Editing an antibody Fv against a bacterial acyl carrier protein

The target is an acyl carrier protein from a Betaproteobacteria bacterium, one of a family of small helical proteins that shuttle acyl chains between enzymes. The site spans helices and adjoining loops, where hydrophobic side chains lie among polar and acidic ones.

Target sequence: MRIDADLPDLAVYDEIITIFVERLNVTVPSLDADLLASGVLDSLALVELLVQLEGRYGIQIALETLDFDDFRSVAAIAAFIARERANGAKVQPLQ

Starting Fv: VH: QVQLVQSGAEVKKPGASVKVSCKASGYTFNSYLSVWVRQAPGQGLEWMGDLLVVVELTFYSENFKGRVTMTRDTSTSTVYMELSSLRSEDTAVYYCARLNTETRSLYHWGQGTLVTVSS VL: DIQMTQSPSSLSASVGDRVTITCQASQDISGELSWYQQKPGKAPKLLIYYADNLADGVPSRFSGSGSGQDYTLTISSLQPEDFATYYCLQSKSGPRTFGQGTKLEIK

Folding the sequences together gives this model.
Amino acid sequence: MRIDADLPDLAVYDEIITIFVERLNVTVPSLDADLLASGVLDSLALVELLVQLEGRYGIQIALETLDFDDFRSVAAIAAFIARERANGAKVQPLQ
Amino acid sequence: QVQLVQSGAEVKKPGASVKVSCKASGYTFNSYLSVWVRQAPGQGLEWMGDLLVVVELTFYSENFKGRVTMTRDTSTSTVYMELSSLRSEDTAVYYCARLNTETRSLYHWGQGTLVTVSS
Amino acid sequence: DIQMTQSPSSLSASVGDRVTITCQASQDISGELSWYQQKPGKAPKLLIYYADNLADGVPSRFSGSGSGQDYTLTISSLQPEDFATYYCLQSKSGPRTFGQGTKLEIK
């Protein structure tokens, strides 16, 4: 079976779930569960998640331009990571 | 040199709303988390909610959800907390604070705003 | 939600005494606990972050310890200015929850 280069790798799902379990100390109910509305991602958890994703996948995440729908579920996060890795990184405003 | 300066004391009637301001200076206003905590007379500290200032994303306590709104005005480096449908048990000192995400602690606090709800 | 149970609710001690205050979390918070001092009419002031790190400008007689669910604030030699109410706060997960406070009175 071949996995399309634009689709998230199954290992990425497991890696994201591991971040939630080990770093955020929460269990994810399902890949599509709404993490913001359910309260699984609170303010600190969200900031910690972004730090963990930047470090693990070598991407830069600009809070000012971030679409929070990309972080509403594990599936959305995986798709976001796949897009960022294909694009090399988001362009950030100069300081 | 970080300072959080809150608006002055307020007296309100039941059913009214109050909007408390918190003006920040001495740091980048858009960084991270504004936190609101209240303290009823003789009582402990109660978390009300967080505001991720840069994008105005809010996380409210279930105890206040539906009655609390947190907003920001970047041009004046000010965050606001508005509490509606006031009751006498909302009489409290309301604090704004800034959360440091590396230490996960409330390093800077405003001076507090007394809100009194009485008929 | 993580409940924080603080003990004792109040205590009296003399200048020079060693004082301990405890917080117990309803689940493991992995050291994500901070301690605050509040004097009457004032905002809380951070003493200890991440269970055992002394905040800038806080006297070395204050120390924190603990892990998992059980955390302790210690004042090694009580001073007159330490008369205050003390609170713990967990920041492991939302909602943020404070202990109910410990009022420290000087005999």

All structures and binding effects here are computed rather than measured. Numbering runs sequentially along each chain, with binder residues marked heavy or light. The starting Fv, which has no reliable pose on the target, is the running best at the outset.

1. If heavy L33F and F59I are introduced, in CDR-H1 and CDR-H2, binding is predicted to weaken. Neither this candidate nor the start settles convincingly on the target, so there are no dependable contacts to explain the drop or assign it to either edit. Both are discarded.

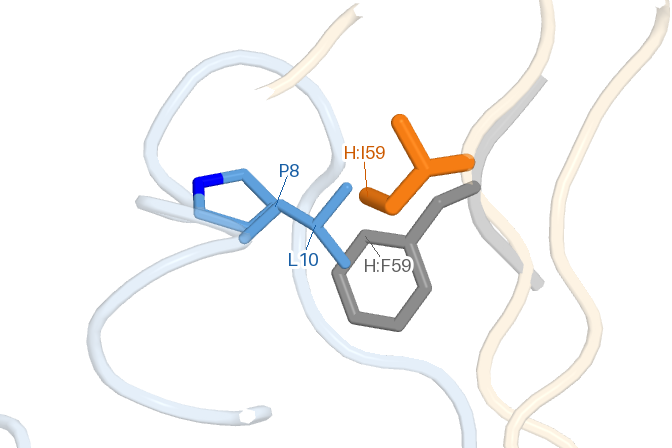
Heavy F59I near target Pro8 and Leu10, with the old binder laid onto the new pose, the old side chain gray, the new one orange and target residues blue. Each close-up shows one of several predicted models, with close polar atoms joined by dashes; the description keeps to bonds found in a majority of the models.

2. If heavy Y32L and V55F are made, predicted binding improves. A defined pose emerges, with heavy Phe55 of CDR-H2 lying against target Leu50, Leu66, Asp67, Phe68 and Phe71, while heavy Leu32 makes no consistent contact. A broad nonpolar ring plausibly fills this mostly hydrophobic patch better than valine can, though the paired edits leave the credit unassigned. This candidate becomes the running best.

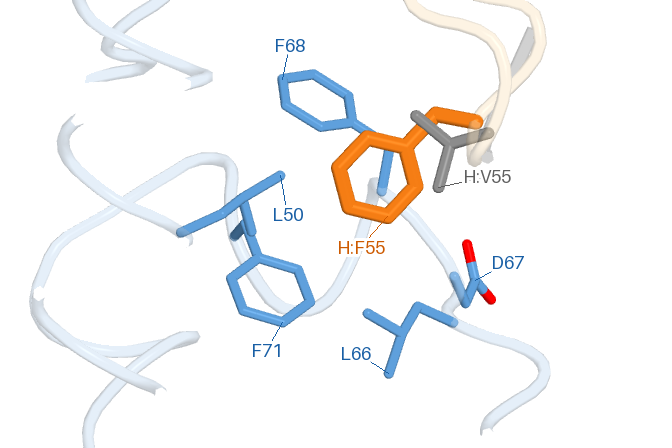
Heavy V55F among target Leu50, Leu66, Asp67, Phe68 and Phe71, with the old binder laid onto the new pose.

3. The heavy V53L variant shows improved binding in the model. Valine at this CDR-H2 position has no stable partner, whereas the longer leucine just reaches target Leu63. Heavy Thr74, in the framework, also gains a hydrogen bond to target Glu64, so some of the benefit may come from how the whole domain sits. The edit is carried forward.

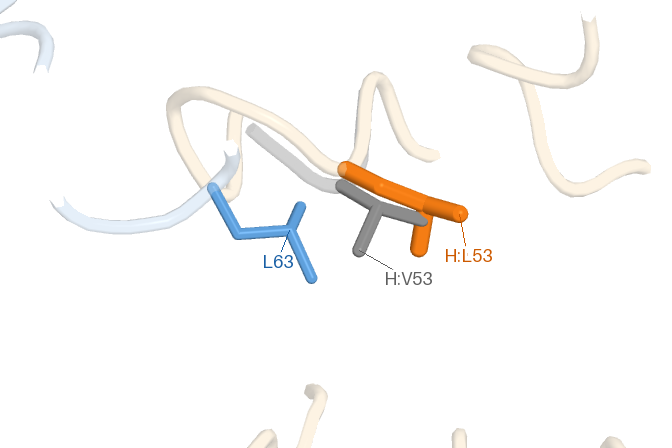
Heavy V53L beside target Leu63.

4. Heavy L52V, also in CDR-H2, strengthens predicted binding. The leucine meets only target Leu46, but valine rests against Ser43, Leu46 and Val47, and heavy Phe55 now reaches Leu46 too. In exchange, heavy Phe59 leaves target Leu46, and heavy Leu99 and light Arg96 stop packing against target Leu44. The shorter side chain probably lets the loop seat more snugly on the helix. This is the new running best.

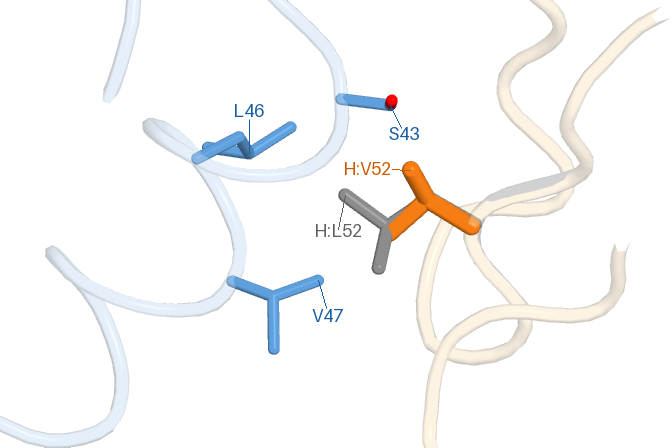
Heavy L52V against target Ser43, Leu46 and Val47.

5. With heavy L32V in CDR-H1, the modelled binder appears to hold the target about as tightly. Valine gives up the leucine's contact with target Val47, and heavy Tyr27 and Phe29 come away from target Leu63 and Ile61, while heavy Leu99 regains target Leu44. Either these contacts matter little or their effects cancel. The running best keeps leucine.

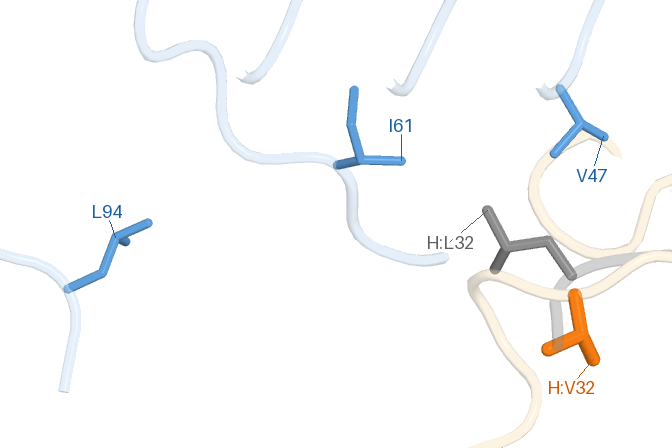
Heavy L32V with target Val47, Ile61 and Leu94.

6. Once heavy T28D and light S93N are in the sequence, predicted affinity is essentially unchanged. Heavy position 28 in CDR-H1 has no regular target contact in either form, and light position 93 in CDR-L3 only grazes target Asp42. Elsewhere, heavy Leu33 picks up target Leu44 as heavy Tyr27 releases target Leu63. Neither edit is kept.

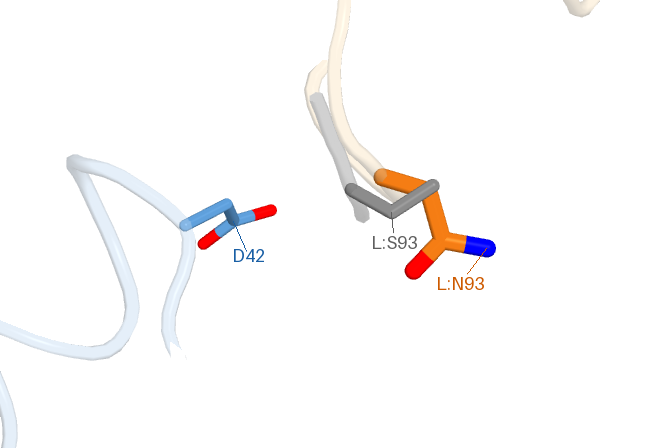
Light S93N beside target Asp42.

7. If heavy F59V is introduced, binding is predicted to weaken sharply. In the running best, this CDR-H2 phenylalanine covers target Leu36, Asp42 and Ser43, and with valine the binder no longer docks reliably. Valine is still hydrophobic, so what is missing is probably the ring's reach and flat face. The phenylalanine stays.

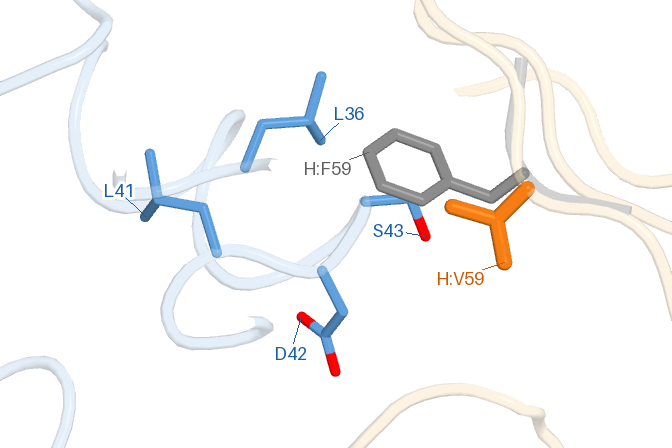
Heavy F59V near target Leu36, Leu41, Asp42 and Ser43, with the variant laid onto the earlier design's pose.

8. If heavy L57A and light R96Y are made, modelled binding is compromised. In CDR-H2, alanine keeps the leucine's contact with target Phe68 but loses Leu36. In CDR-L3, tyrosine preserves the arginine's hydrogen bond to target Ser43, adds another to the Leu44 backbone, and packs against Asp42 and Leu44. Further packing appears on target Leu44 and Leu46, while losses include heavy Asp50 against target Ser43 and heavy Phe55 against target Asp67. Trimming the leucine may cost more than the gains repay, but neither edit is tested alone. Both are dropped.

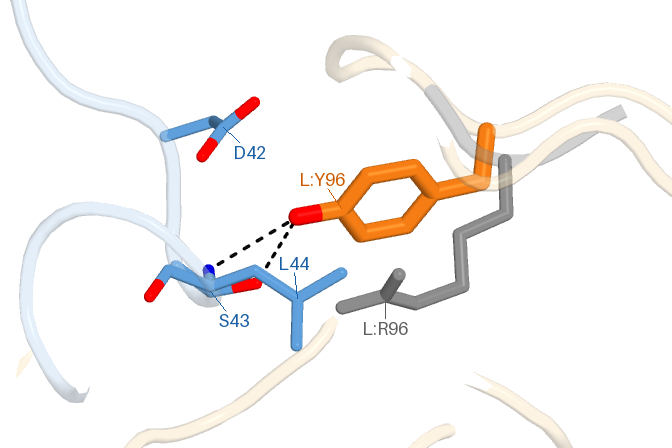
Light R96Y with target Asp42, Ser43 and Leu44.

9. The light S93N variant, now on its own, shows about the same predicted binding. Asparagine brushes target Asp42 just as serine does, suggesting that these polar side chains are interchangeable at the rim. Heavy Tyr27 again slips off target Leu63 at no evident cost. The running best stands.

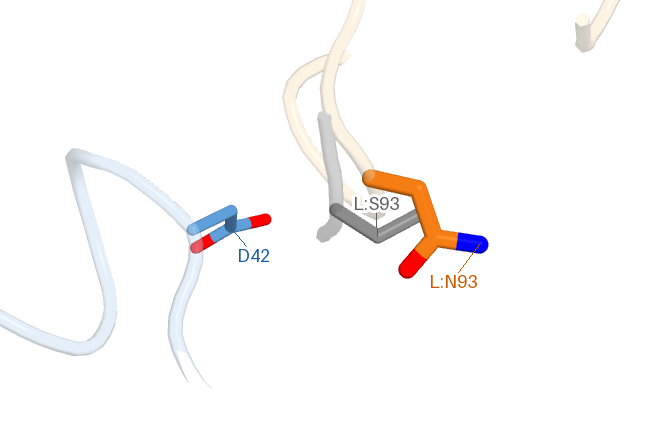
Light S93N next to target Asp42.

10. Heavy E56G, in CDR-H2, leaves computed binding much as it is. Although both its neighbours touch the target, this position makes no lasting contact as glutamate or glycine. Its charge and side chain seem dispensable, and the edit is not taken up.

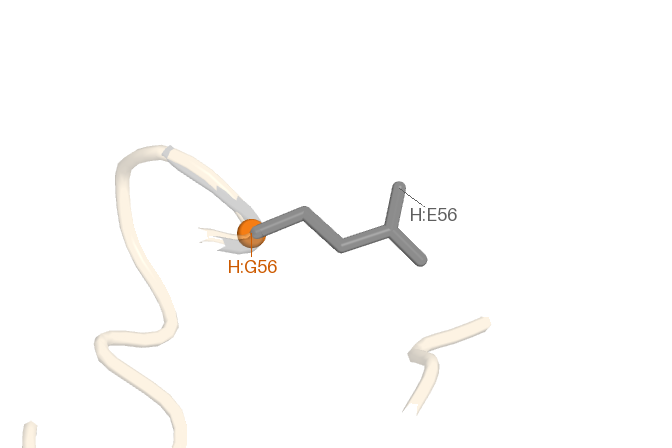
Heavy E56G, with no target residue close enough to be drawn.

11. With heavy Y27V, the binder is predicted to bind about as tightly. The CDR-H1 tyrosine leans on target Leu63, and valine loses that contact without finding another. This fits the earlier neutral candidates in which the same contact disappears, and suggests that it is incidental. The running best is unchanged.

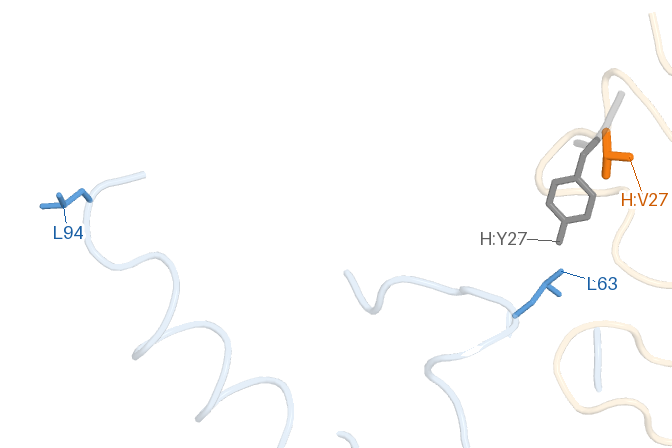
Heavy Y27V with target Leu63 and Leu94.

12. Once heavy F55Y is in the sequence, predicted affinity is far lower. Phenylalanine nestles among target Leu46, Leu50, Leu66, Asp67, Phe68 and Phe71, whereas the tyrosine candidate has no trustworthy pose. The only addition is a hydroxyl, which probably crowds this pocket or is costly to bury without a hydrogen-bonding partner. The edit is rejected.

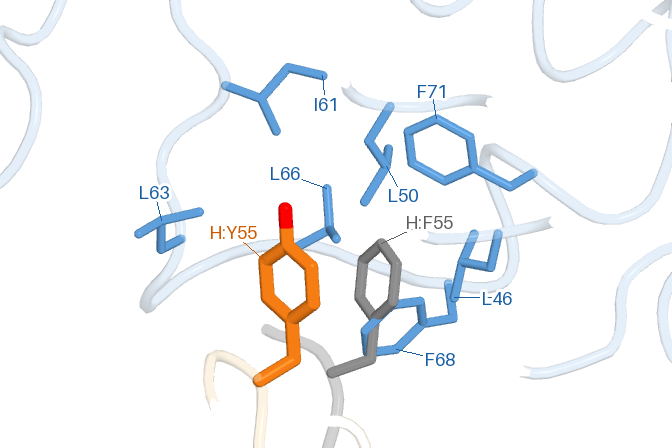
Heavy F55Y among target Leu46, Leu50, Leu66, Phe68 and Phe71.

13. If heavy F59K is introduced, binding is expected to weaken greatly. The ring's contacts with target Leu36, Asp42 and Ser43 vanish, and the binder adopts a different pose, with the lysine against target Leu10. A flexible, charged side chain seems a poor substitute for the aromatic surface, despite its length. The running best retains phenylalanine.

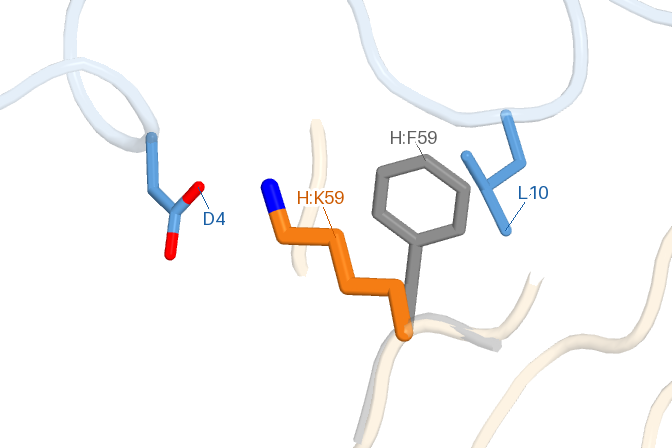
Heavy F59K near target Asp4 and Leu10, with the old binder laid onto the new pose.

14. If heavy S31D and L57I are made together with light A55E and R96M, predicted binding improves. Heavy Ile57 holds target Leu36 and Phe68 as leucine does, while light Met96 trades the arginine's hydrogen bond to target Ser43 for nonpolar packing against Leu44. Heavy Val54 takes over target Leu63 from heavy Tyr27. Heavy position 31 in CDR-H1 and light position 55 in CDR-L2 have no persistent contact before or after. A better hydrophobic fit is plausible, but no single edit can be credited. All four enter the running best.

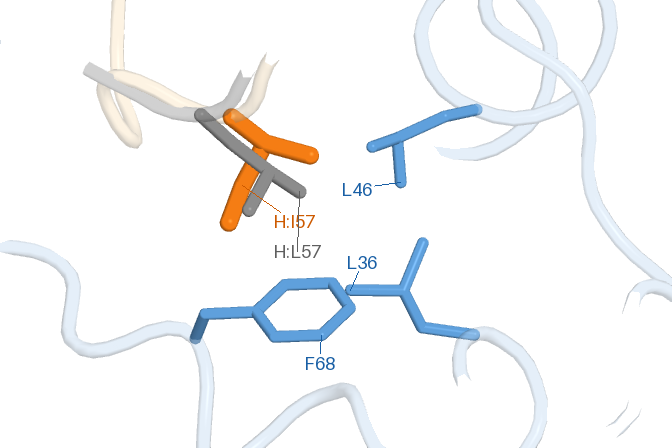
Heavy L57I with target Leu36, Leu46 and Phe68.

15. The light S91T variant shows little change in computed binding. With an extra methyl group, this CDR-L3 residue goes from skimming target Leu44 to packing against it, and heavy Arg104 gains a hydrogen bond to the same leucine's backbone. The contacts do not explain why no benefit follows. The edit is left out.

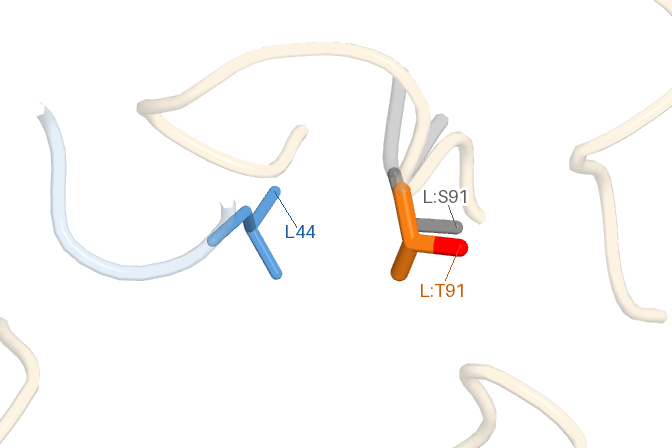
Light S91T beside target Leu44.

16. Heavy F59L in CDR-H2, paired with heavy T101A in CDR-H3, weakens predicted binding. Leucine merely brushes target Ser43, where the ring also covers Leu36 and Asp42. Alanine replaces the threonine's packing against target Val47 with glancing contacts to Val47, Glu48 and Val51. Heavy Leu33 and Asp50 also stop packing against target Ser43, though heavy Leu32 gains target Leu50. Losing the ring fits the earlier results, but either edit may contribute, and neither is kept.

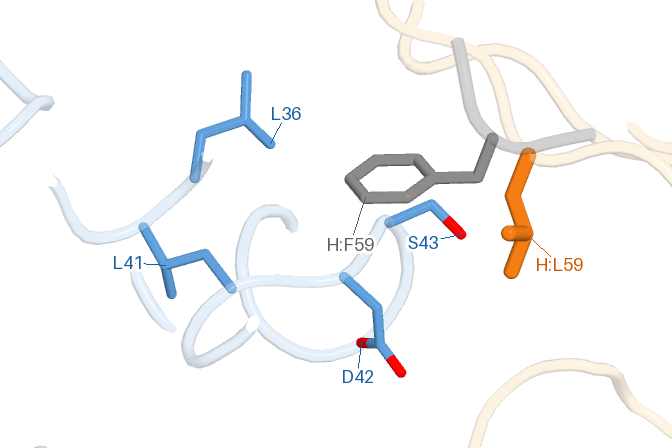
Heavy F59L with target Leu36, Leu41, Asp42 and Ser43.

17. With heavy L99F and light S93N, the binder appears in the model to bind about as tightly. In CDR-H3, phenylalanine turns the leucine's faint touch on target Leu44 into firm packing, but heavy Arg104 loses its own packing there, so one contact may simply replace another. Light position 93 still only skims target Asp42 and Leu44. The running best stays as it is.

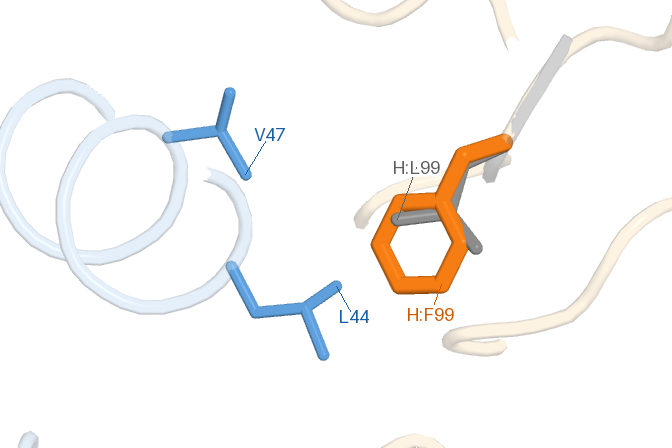
Heavy L99F near target Leu44 and Val47.

18. Once heavy F55Y and R104H are in the sequence, expected affinity is lower. This time the tyrosine stays at the site, but of the phenylalanine's target partners it retains only Leu50 and Phe68. In CDR-H3, histidine gives up the arginine's packing against target Leu44 and just grazes Glu48. Heavy Phe59 shifts from target Leu36 to Leu46, heavy Val54 leaves target Leu63, and heavy Thr74 loses its hydrogen bond to target Glu64. The hydroxyl again looks unwelcome, although the histidine may share the cost. Both edits are set aside.

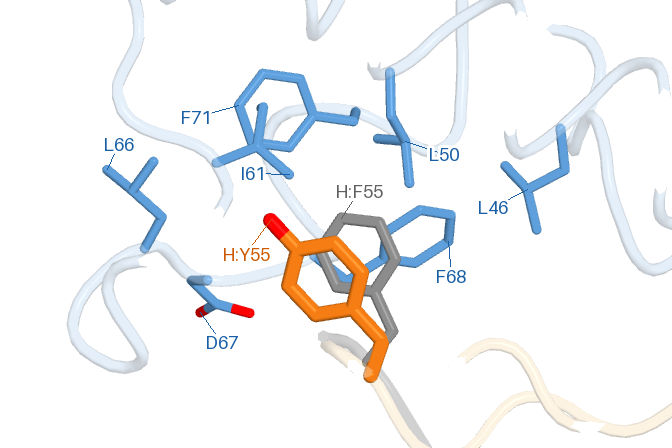
Heavy F55Y among target Leu46, Leu50, Leu66, Asp67, Phe68 and Phe71.

The overall best is candidate 14, which carries heavy S31D, Y32L, L52V, V53L, V55F and L57I with light A55E and R96M. Its interface is confidently modelled, and it is predicted to bind far better than the start.

Final Fv: VH: QVQLVQSGAEVKKPGASVKVSCKASGYTFNDLLSVWVRQAPGQGLEWMGDLVLVFEITFYSENFKGRVTMTRDTSTSTVYMELSSLRSEDTAVYYCARLNTETRSLYHWGQGTLVTVSS VL: DIQMTQSPSSLSASVGDRVTITCQASQDISGELSWYQQKPGKAPKLLIYYADNLEDGVPSRFSGSGSGQDYTLTISSLQPEDFATYYCLQSKSGPMTFGQGTKLEIK

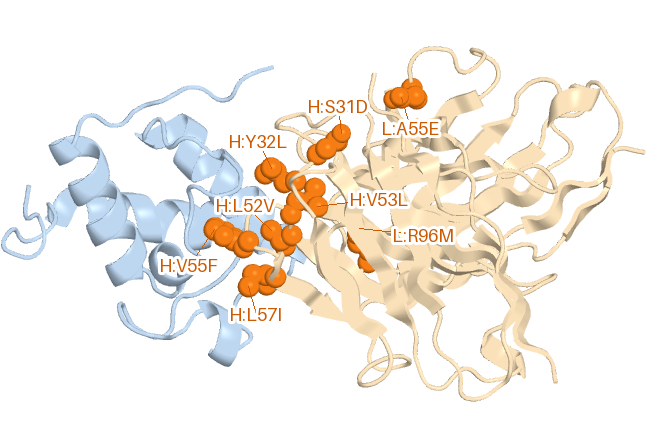
The whole final complex, with the target pale blue, the binder pale orange and side chains that differ from the start as orange spheres.

Against this target, the predictions favor a largely hydrophobic interface carried by CDR-H2. They call for phenylalanine at heavy position 55, in the pocket lined by target Leu46, Leu50, Leu66, Phe68 and Phe71, and again at heavy position 59, over target Leu36, Asp42 and Ser43. Around those rings, they prefer a compact valine at heavy 52, the longer leucine at heavy 53, and probably a branched aliphatic side chain at heavy 57 large enough to reach target Leu36. Light Met96 and heavy Arg104 cover target Leu44. Hydrogen bonds run from heavy Asp50 to target Ser43, heavy Thr74 to target Glu64, and the light Gly94 backbone to target Asp42, though their individual worth is untested.

The predictions argue against a hydroxyl on the ring at heavy 55 and against aliphatic or charged replacements at heavy 59. They also offer little reward for adding more packing around target Leu44, or for adjusting peripheral positions such as heavy 27, heavy 56 and light 93.